# A minibinder against a sulfocyanin-like protein

The target was the sulfocyanin-like C-terminal domain-containing protein from Alphaproteobacteria.

Target sequence: MRAFRLAFLLPLGSIALAATLSGSAMAASTVNVTLWDKGTNADMATNLGMNMGGSDMSKATMGVRAVPAAVKAGEVTFEVTNNSSETIHEMIVVPVHDAKSPLPYNEAENRVDEDAAGHLGEVSELDPGKAGALRLKLKPGKYLLFCNIPGHFANGMWTEVTVQ

Starting binder sequence: MEKIRITKTITVDGEEFTFTFVFPKNPPFEIPSGRIFEVKGKRYVFEAILKKDNSIEFELYPLD

This is the structural model for those sequences.
């Protein structure tokens, strides 16, 4: 239970604050996220990250699947499973301010610059088969879910979720 | 670029669970990260919250 759960106590003046909490309970959504790959012997693409120039996502050997890919604004819970048999993956959430601009990318580390991209939260490194959760309050907009293990974003390990 | 690695063991309903969280240092805002686990058919989230001063707060809540 969240700290601001509904309370229906008889008011002693300030109980009106409890009534304001009832609205937030009505805007809860769950997105089921699967982190997947095709195993360790496949060559990784280097240009399949968002707006990195590649467009043939069938060549990606890693990915993020989100179901549903559109949810209502408010509290969103991401339930994340690492479906890989052998590789650590993670899920970072950033806002998408301009769908045509690439994310700030650290070429030397071969990963997104998370701070410059506006990191909102994550499910940090999950071992194979493990699951995590991330609960965020999200305003309407587009958000990117991606794995930031070196090389994975550039290999296409991302997806977009719309919050409306 | 720098990472914080933290390992925490908790006990729920007599069973021990150990989790490792990996976070960026010096975040511009709070960063939550959670782990799902199950005890006797009930799912829980153990959440770590990295604060702007690099301290970490923990929270445990049922998922369902």
């Amino acid at each position: 239970m969240r700290a601001f759960r509904l309370a229906f106590l008889l008011p002693l003046g300030s109980i009106a604050l409890a009534a304001t909490l009832s609205g937030s309970a009505m805007a809860a959504s769950t997105v089921n996220v699967t982190l997947w790959d095709k195993g360790t012997n496949a060559d990784m693409a280097t240009n399949l990250g968002m707006n990195m120039g590649g467009s043939d996502m069938s060549k990606a050997t890693m990915g993020v699947r989100a179901v549903p890919a559109a949810v209502k604004a408010g509290e969103v819970t991401f339930e994340v499973t690492n479906n890989s048999s052998e590789t650590i993956h993670e899920m970072i959430v950033v806002p998408v301010h301009d769908a045509k601009s690439p994310l700030p990318y650290n070429e030397a580390e071969n990963r997104v610059d998370e701070d410059a991209a506006g990191h909102l939260g994550e499910v940090s490194e999950l071992d194979p088969g493990k699951a995590g959760a991330l609960r965020l309050k999200l305003k309407p907009g587009k958000y990117l879910l991606f794995c930031n293990i070196p090389g994975h974003f550039a290999n296409g390990m991302w997806t977009e979720v719309t919050v409306q | 670029m720098e990472k914080i690695r933290i390992t925490k063991t908790i006990t729920v309903d007599g069973e021990e669970f150990t989790f490792t969280f990996v976070f960026p240092k010096n975040p511009p805002f709070e960063i939550p990260s959670g782990r799902i686990f199950e005890v006797k058919g009930k799912r829980y989230v153990f959440e770590a919250i990295l604060k702007k001063d690099n301290s970490i707060e923990f929270e445990l809540y049922p998922l369902d």

Nothing was measured in a lab: every structure and every effect described here is a computed prediction.

## The rim and the supporting strands

Carrying L to F at position 63, the binder was predicted to bind worse than the starting design, which remained the template (the best design so far). L63, in the binder's C-terminal loop, had rested against target E79. With phenylalanine there, the binder could not be placed reliably on the target. The rigid ring may have fitted poorly where leucine had sat.

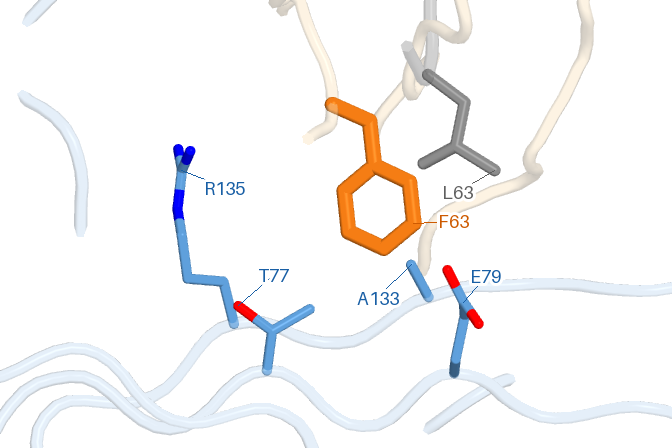
L to F at binder position 63 near target T77, E79, A133 and R135, with the old side chain in gray, the new one in orange and target residues in blue. The close-ups each come from a single predicted structure, whose polar contacts are dashed; the text counts only contacts that most of the models share.

Once A to L at position 48 was made, the binder was expected to grip the target far more tightly than the template did. Neither side chain at this site in the binder's fourth strand had a lasting contact with the target. Elsewhere, binder F23 settled against target E122 and binder E59 formed a salt bridge with target R135. Binder R5 lost its salt bridge to target E125, and binder S33 lost a hydrogen bond to target S124. These exchanges did not clearly explain so large a gain, though leucine may have steadied the binder's own fold. This mutant became the template.

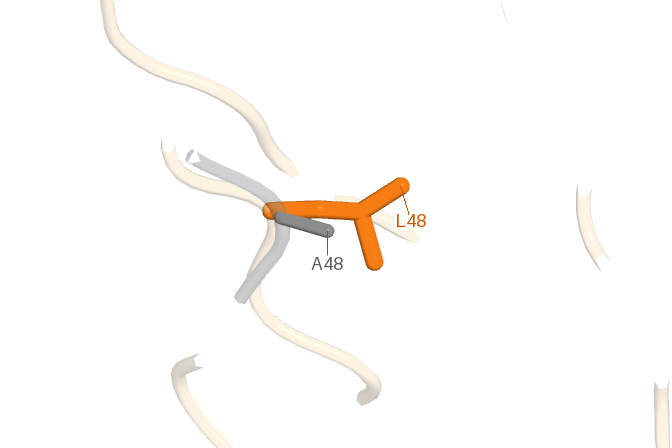
A to L at binder position 48, with no target residue near enough to be drawn.

## The face along target H119 to E125

Against the target, the form with F to Q at position 29 and I to F at position 31 was predicted to perform far worse than the template. Binder F29, in a loop, had lain against target E114, D115 and H119, whereas glutamine only grazed target H119 and L120. In the binder's third strand, I31 had contacted target H119 and E122, and phenylalanine kept only H119. The binder shifted, gaining salt bridges through its K3 and R5 but losing packing contacts at its F23, P28 and P32. Neither mutation could be blamed separately, and both were dropped.

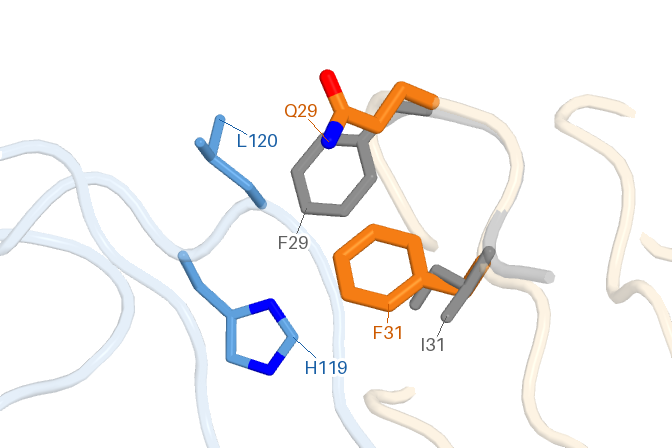
F to Q at binder position 29 and I to F at position 31 near target H119 and L120, with the old binder overlaid on the new pose.

Engineered into the template, V to R at position 22 loosened predicted binding. Valine, in the binder's second strand, had packed against target E125. Arginine kept that contact and added a salt bridge to the same residue, while binder F23 came away from target E122. A charge pair has to repay the cost of shedding water and fixing a long side chain in place, and this one perhaps did not. Valine was retained.

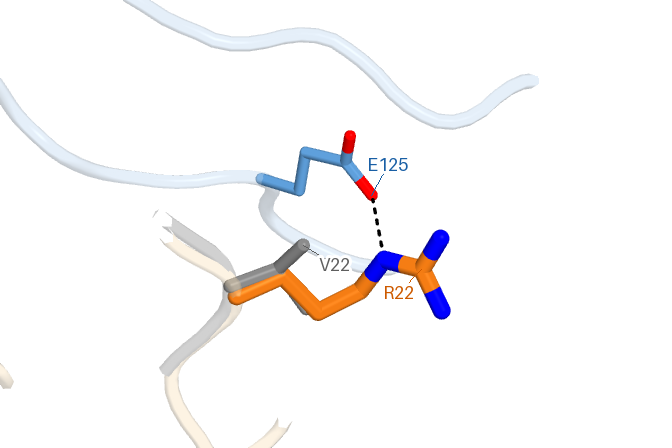
V to R at binder position 22, beside target E125.

Carrying I to E at position 31, the binder formed a modelled interaction weaker than that of the template. Isoleucine's packing against target H119 and E122 gave way to a hydrogen bond with H119, and the new carboxylate sat close to that of E122. Binder F23, F29 and P32 each lost a packing contact, although binder E47 gained a salt bridge to target R135. Repulsion and poorer packing plausibly outweighed the new polar contacts, and the template stayed as it was.

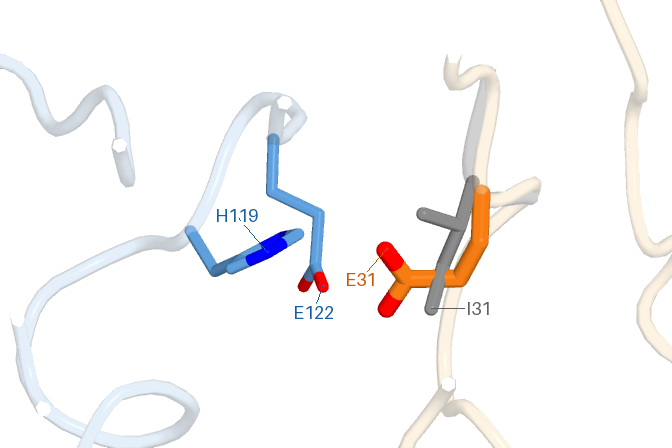
I to E at binder position 31 near target H119 and E122, with the old binder overlaid on the new pose.

In models of the complex, the variant with I to H at position 31 bound less favorably than the template. Histidine still met target H119, but neither it nor binder F23 packed against target E122. Since histidine brought no negative charge, repulsion could not explain every loss at this position. The shared lesson of the three replacements seemed to be that a compact aliphatic side chain suited the site, and isoleucine stayed.

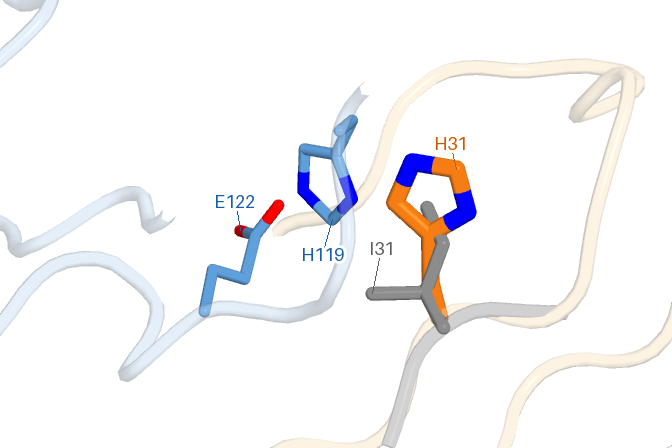
I to H at binder position 31 near target H119 and E122, with the old binder overlaid on the new pose.

Carrying S to N at position 33, the binder was predicted to bind better than the template. Serine, in the third strand, had hydrogen-bonded to the backbone of target E122 and S124. Asparagine gave up the bond to E122 but still leaned on that residue, and it bonded to both the backbone and the side chain of S124. Its longer amide, able to donate and accept hydrogen bonds, may have matched this target loop better.

At the binder's N-terminus, M1 gained contacts with target R111 and E114, and binder K3 formed a salt bridge with E114. Binder F23 and I31 stopped packing against target E122, as did binder F29 against target H119, so those contacts were apparently dispensable. This mutant became the template.

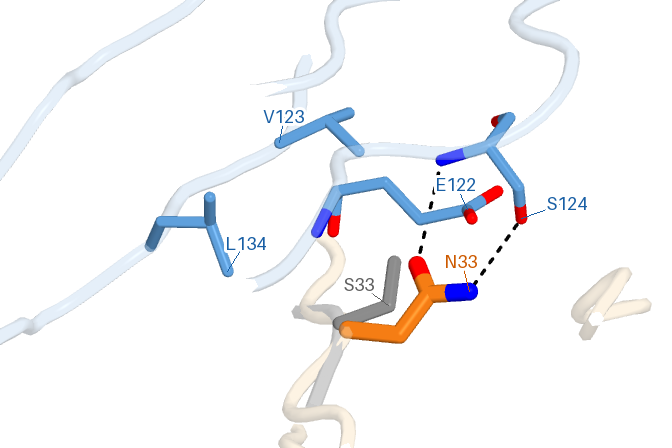
S to N at binder position 33, among target E122, V123, S124 and L134.

## The paired strand and its neighbors

Once I to M at position 36 was made, the binder was expected to grip the target about as tightly as the template did. Like isoleucine, methionine lay against target E79, A131, G132 and A133 and kept the main-chain hydrogen bond joining the binder's third strand to A131. Binder F29 regained its packing with target H119, while binder E59 lost its salt bridge to target R135. A flexible nonpolar chain seemed able to cover the same patch, but with no gain the template kept isoleucine.

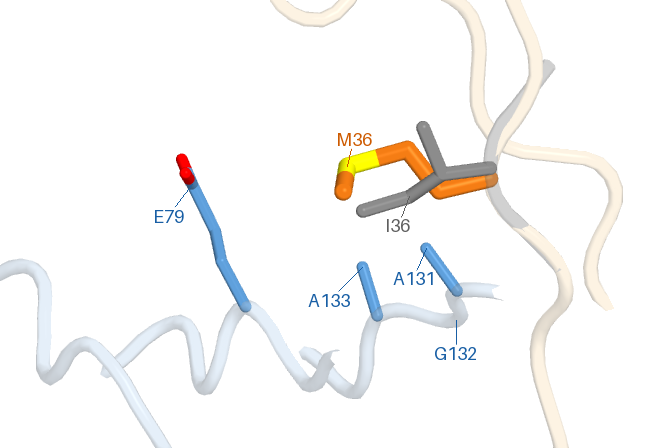
I to M at binder position 36, beside target E79, A131, G132 and A133.

Against the target, the form with I to F at position 36 performed far worse in prediction than the template. Where isoleucine had covered target E79 and A131 to A133, phenylalanine left the binder without a trustworthy bound position, and it was discarded. Since methionine had been tolerated, shape probably mattered as well as hydrophobicity. A stiff ring over these small target residues might have held the paired strands apart.

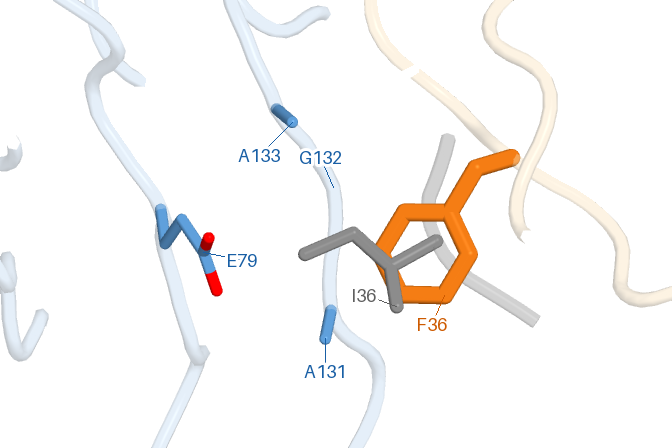
I to F at binder position 36, beside target E79, A131, G132 and A133.

Engineered into the template, R to Y at position 35 greatly loosened computed binding. From the third strand, arginine had hydrogen-bonded to the backbone of target S124 and E125 and to the S124 side chain, while resting on target L126. The tyrosine mutant had no dependable docked arrangement and was set aside. A ring with a single hydroxyl was probably a poor substitute for arginine's flexible reach and multiple hydrogen-bond donors.

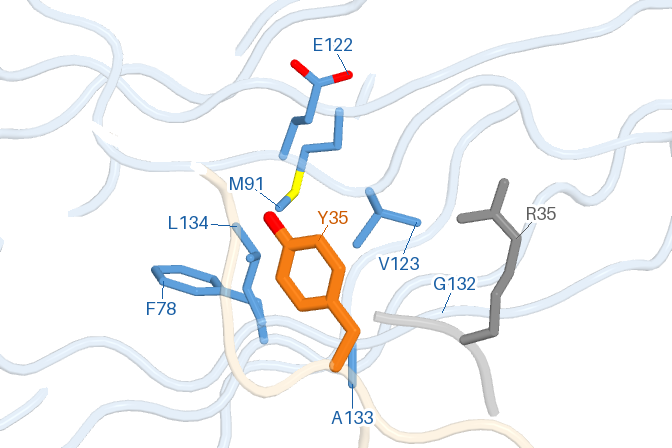
R to Y at binder position 35, with the mutant overlaid on the earlier design's pose near target F78, M91, E122, V123 and G132 to L134.

Carrying P to G at position 32, the binder formed an interaction predicted to be weaker than the template's. Proline had nestled against target G121 and L134 and shared a main-chain hydrogen bond with target E122. Glycine only brushed E122 and L134. Binder M1 and P28 also lost contacts, while new ones formed from binder F29 to target L120 and from binder E47 and Y61 to target R135. Proline, which was kept, likely supplied both packing surface and backbone stiffness to the third strand.

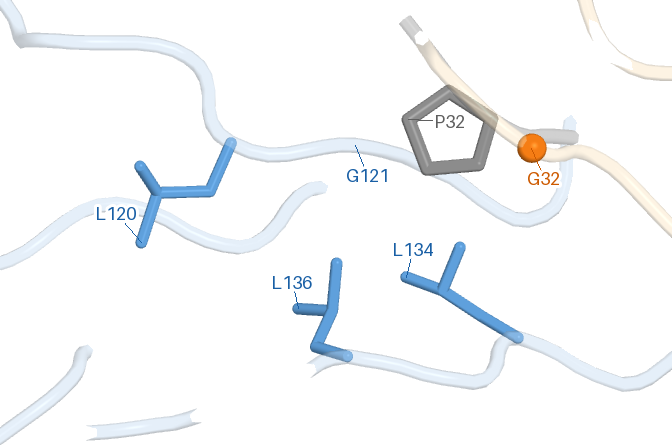
P to G at binder position 32, near target L120, G121, L134 and L136.

In the modelled complex, the variant with E to W at position 30 bound less favorably than the template. This glutamate in a binder loop had only skimmed target L120, and tryptophan found no stable partner on the target. Binder M1 lost its contact with target R111. The contacts offered little explanation for the decline, and the mutation was not carried forward.

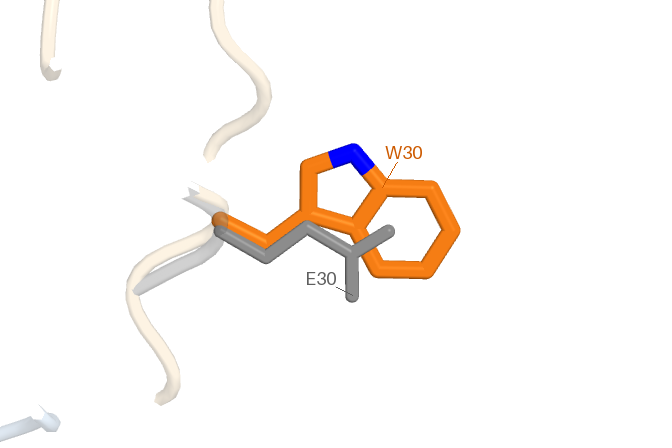
E to W at binder position 30, with no target residue near enough to be drawn.

Carrying G to L at position 34 and I to T at position 36, the binder was predicted to bind far worse than the template. Binder G34 and I36 had made main-chain hydrogen bonds with target A133 and A131, respectively, and the double mutant could not be positioned with any certainty. Leucine may have crowded the strand pairing, or threonine may have offered too little nonpolar surface. Neither was tried alone, and neither was kept.

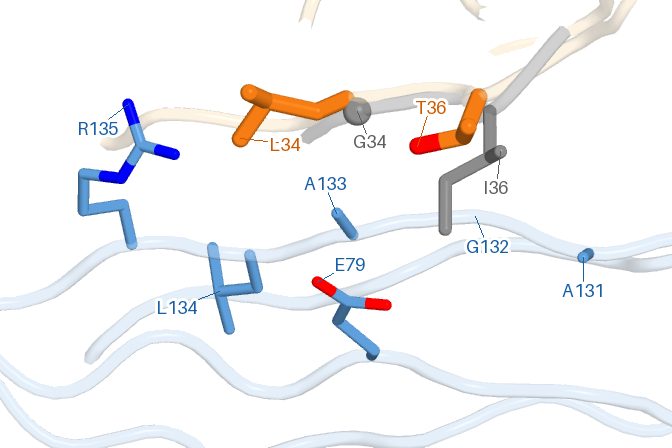
G to L at binder position 34 and I to T at position 36, alongside target E79 and A131 to R135.

## The charged flanks

Once R to E at position 43 was made, the binder was expected to grip the target far more loosely than the template did. Arginine, in the binder's fourth strand, had formed a salt bridge with target E79. No reliable complex emerged with glutamate, presumably because reversing the charge turned an attraction into a repulsion. Arginine stayed in the template.

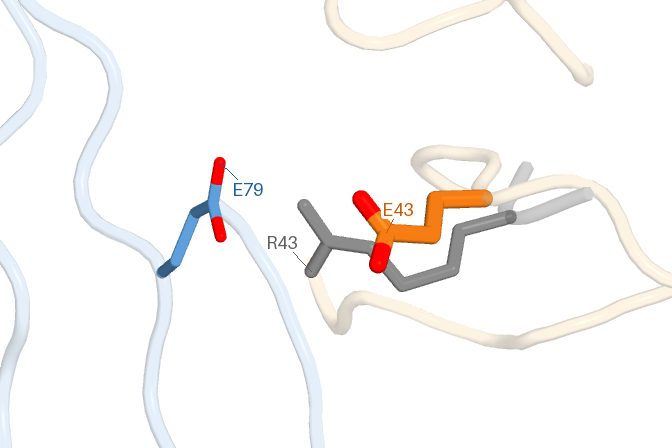
R to E at binder position 43 near target E79, with the mutant overlaid on the earlier design's pose.

Against the target, the form with K to R at position 3 and F to E at position 29 was predicted to perform better than the template. In the binder's first strand, arginine did as lysine had done, pairing with target E114 while lying near the like charge of target R111. Binder F29 had by now been in only faint contact with target H119, and glutamate made no persistent contact. Binder M1 traded target R111 for target D115. These small changes neither explained the gain nor showed which mutation produced it. The double mutant became the template.

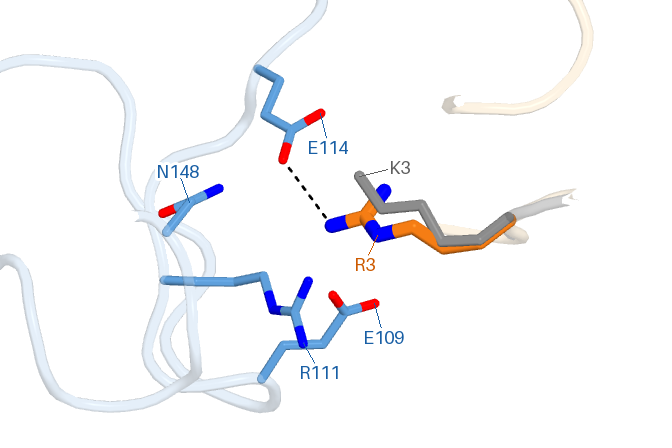
K to R at binder position 3, near target E109, R111, E114 and N148.

Engineered into the template together, F to T at position 21 and Y to H at position 61 greatly loosened predicted binding. In the binder's second strand, F21 had hardly reached target S124, whereas threonine hydrogen-bonded to it. In the fifth strand, histidine kept tyrosine's packing against target R135 and added a hydrogen bond. However, binder P24 left target H119, and binder E59 lost its salt bridge to target R135. Replacing the large aromatic residues may have unsettled the binder's sheet, but their effects could not be separated. Both mutations were dropped.

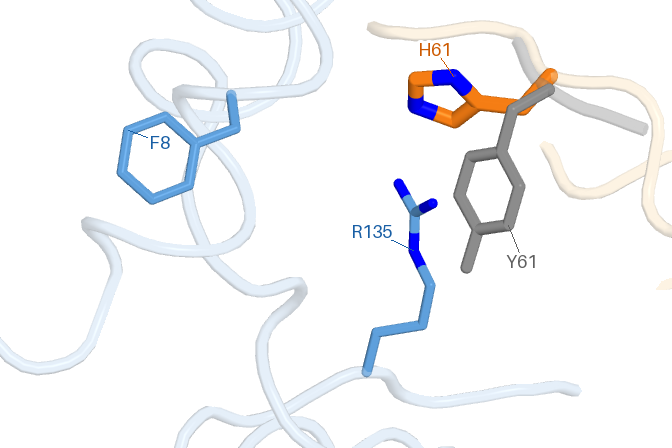
Y to H at binder position 61, with target F8 and R135.

## The whole interface

The best design overall carried K to R at position 3, F to E at position 29, S to N at position 33 and A to L at position 48. It was predicted to bind far better than the starting design, and its interface was modelled with confidence.

Final binder sequence: MERIRITKTITVDGEEFTFTFVFPKNPPEEIPNGRIFEVKGKRYVFELILKKDNSIEFELYPLD

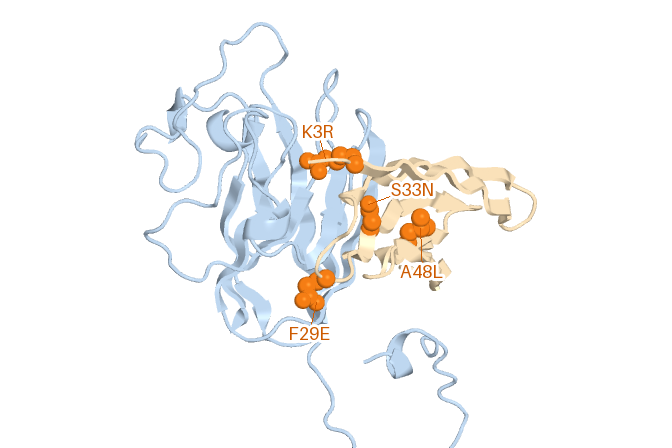
The whole final complex, with the target in pale blue, the binder in pale orange and the side chains that differ from the start as orange spheres.

The predictions favored a binder whose third strand carried the interface, with main-chain hydrogen bonds from P32, G34 and I36 to target E122, A133 and A131, respectively. Along that strand they preferred isoleucine at 31, rigid proline at 32, an asparagine amide at 33, arginine at 35, and nonpolar, nonaromatic isoleucine or methionine at 36. Glycine was the cautious choice at 34, although it was never replaced alone.

Around the strand, they favored a positive charge at binder position 43 facing target E79, aliphatic side chains at 22 and 63, and leucine at 48 despite its lack of steady target contact. Binder R3 and E29 were favored as a pair, as was keeping F21 and Y61. Salt bridges from binder R3, R5 and E59 to target E114, E125 and R135, respectively, lined the final interface.

The predictions argued against acidic side chains at binder positions 31 and 43, against glycine at 32, and against the aromatic replacements tried at 30, 31, 35, 36 and 63. An added salt bridge or hydrogen bond was not enough in itself to improve predicted binding to this target.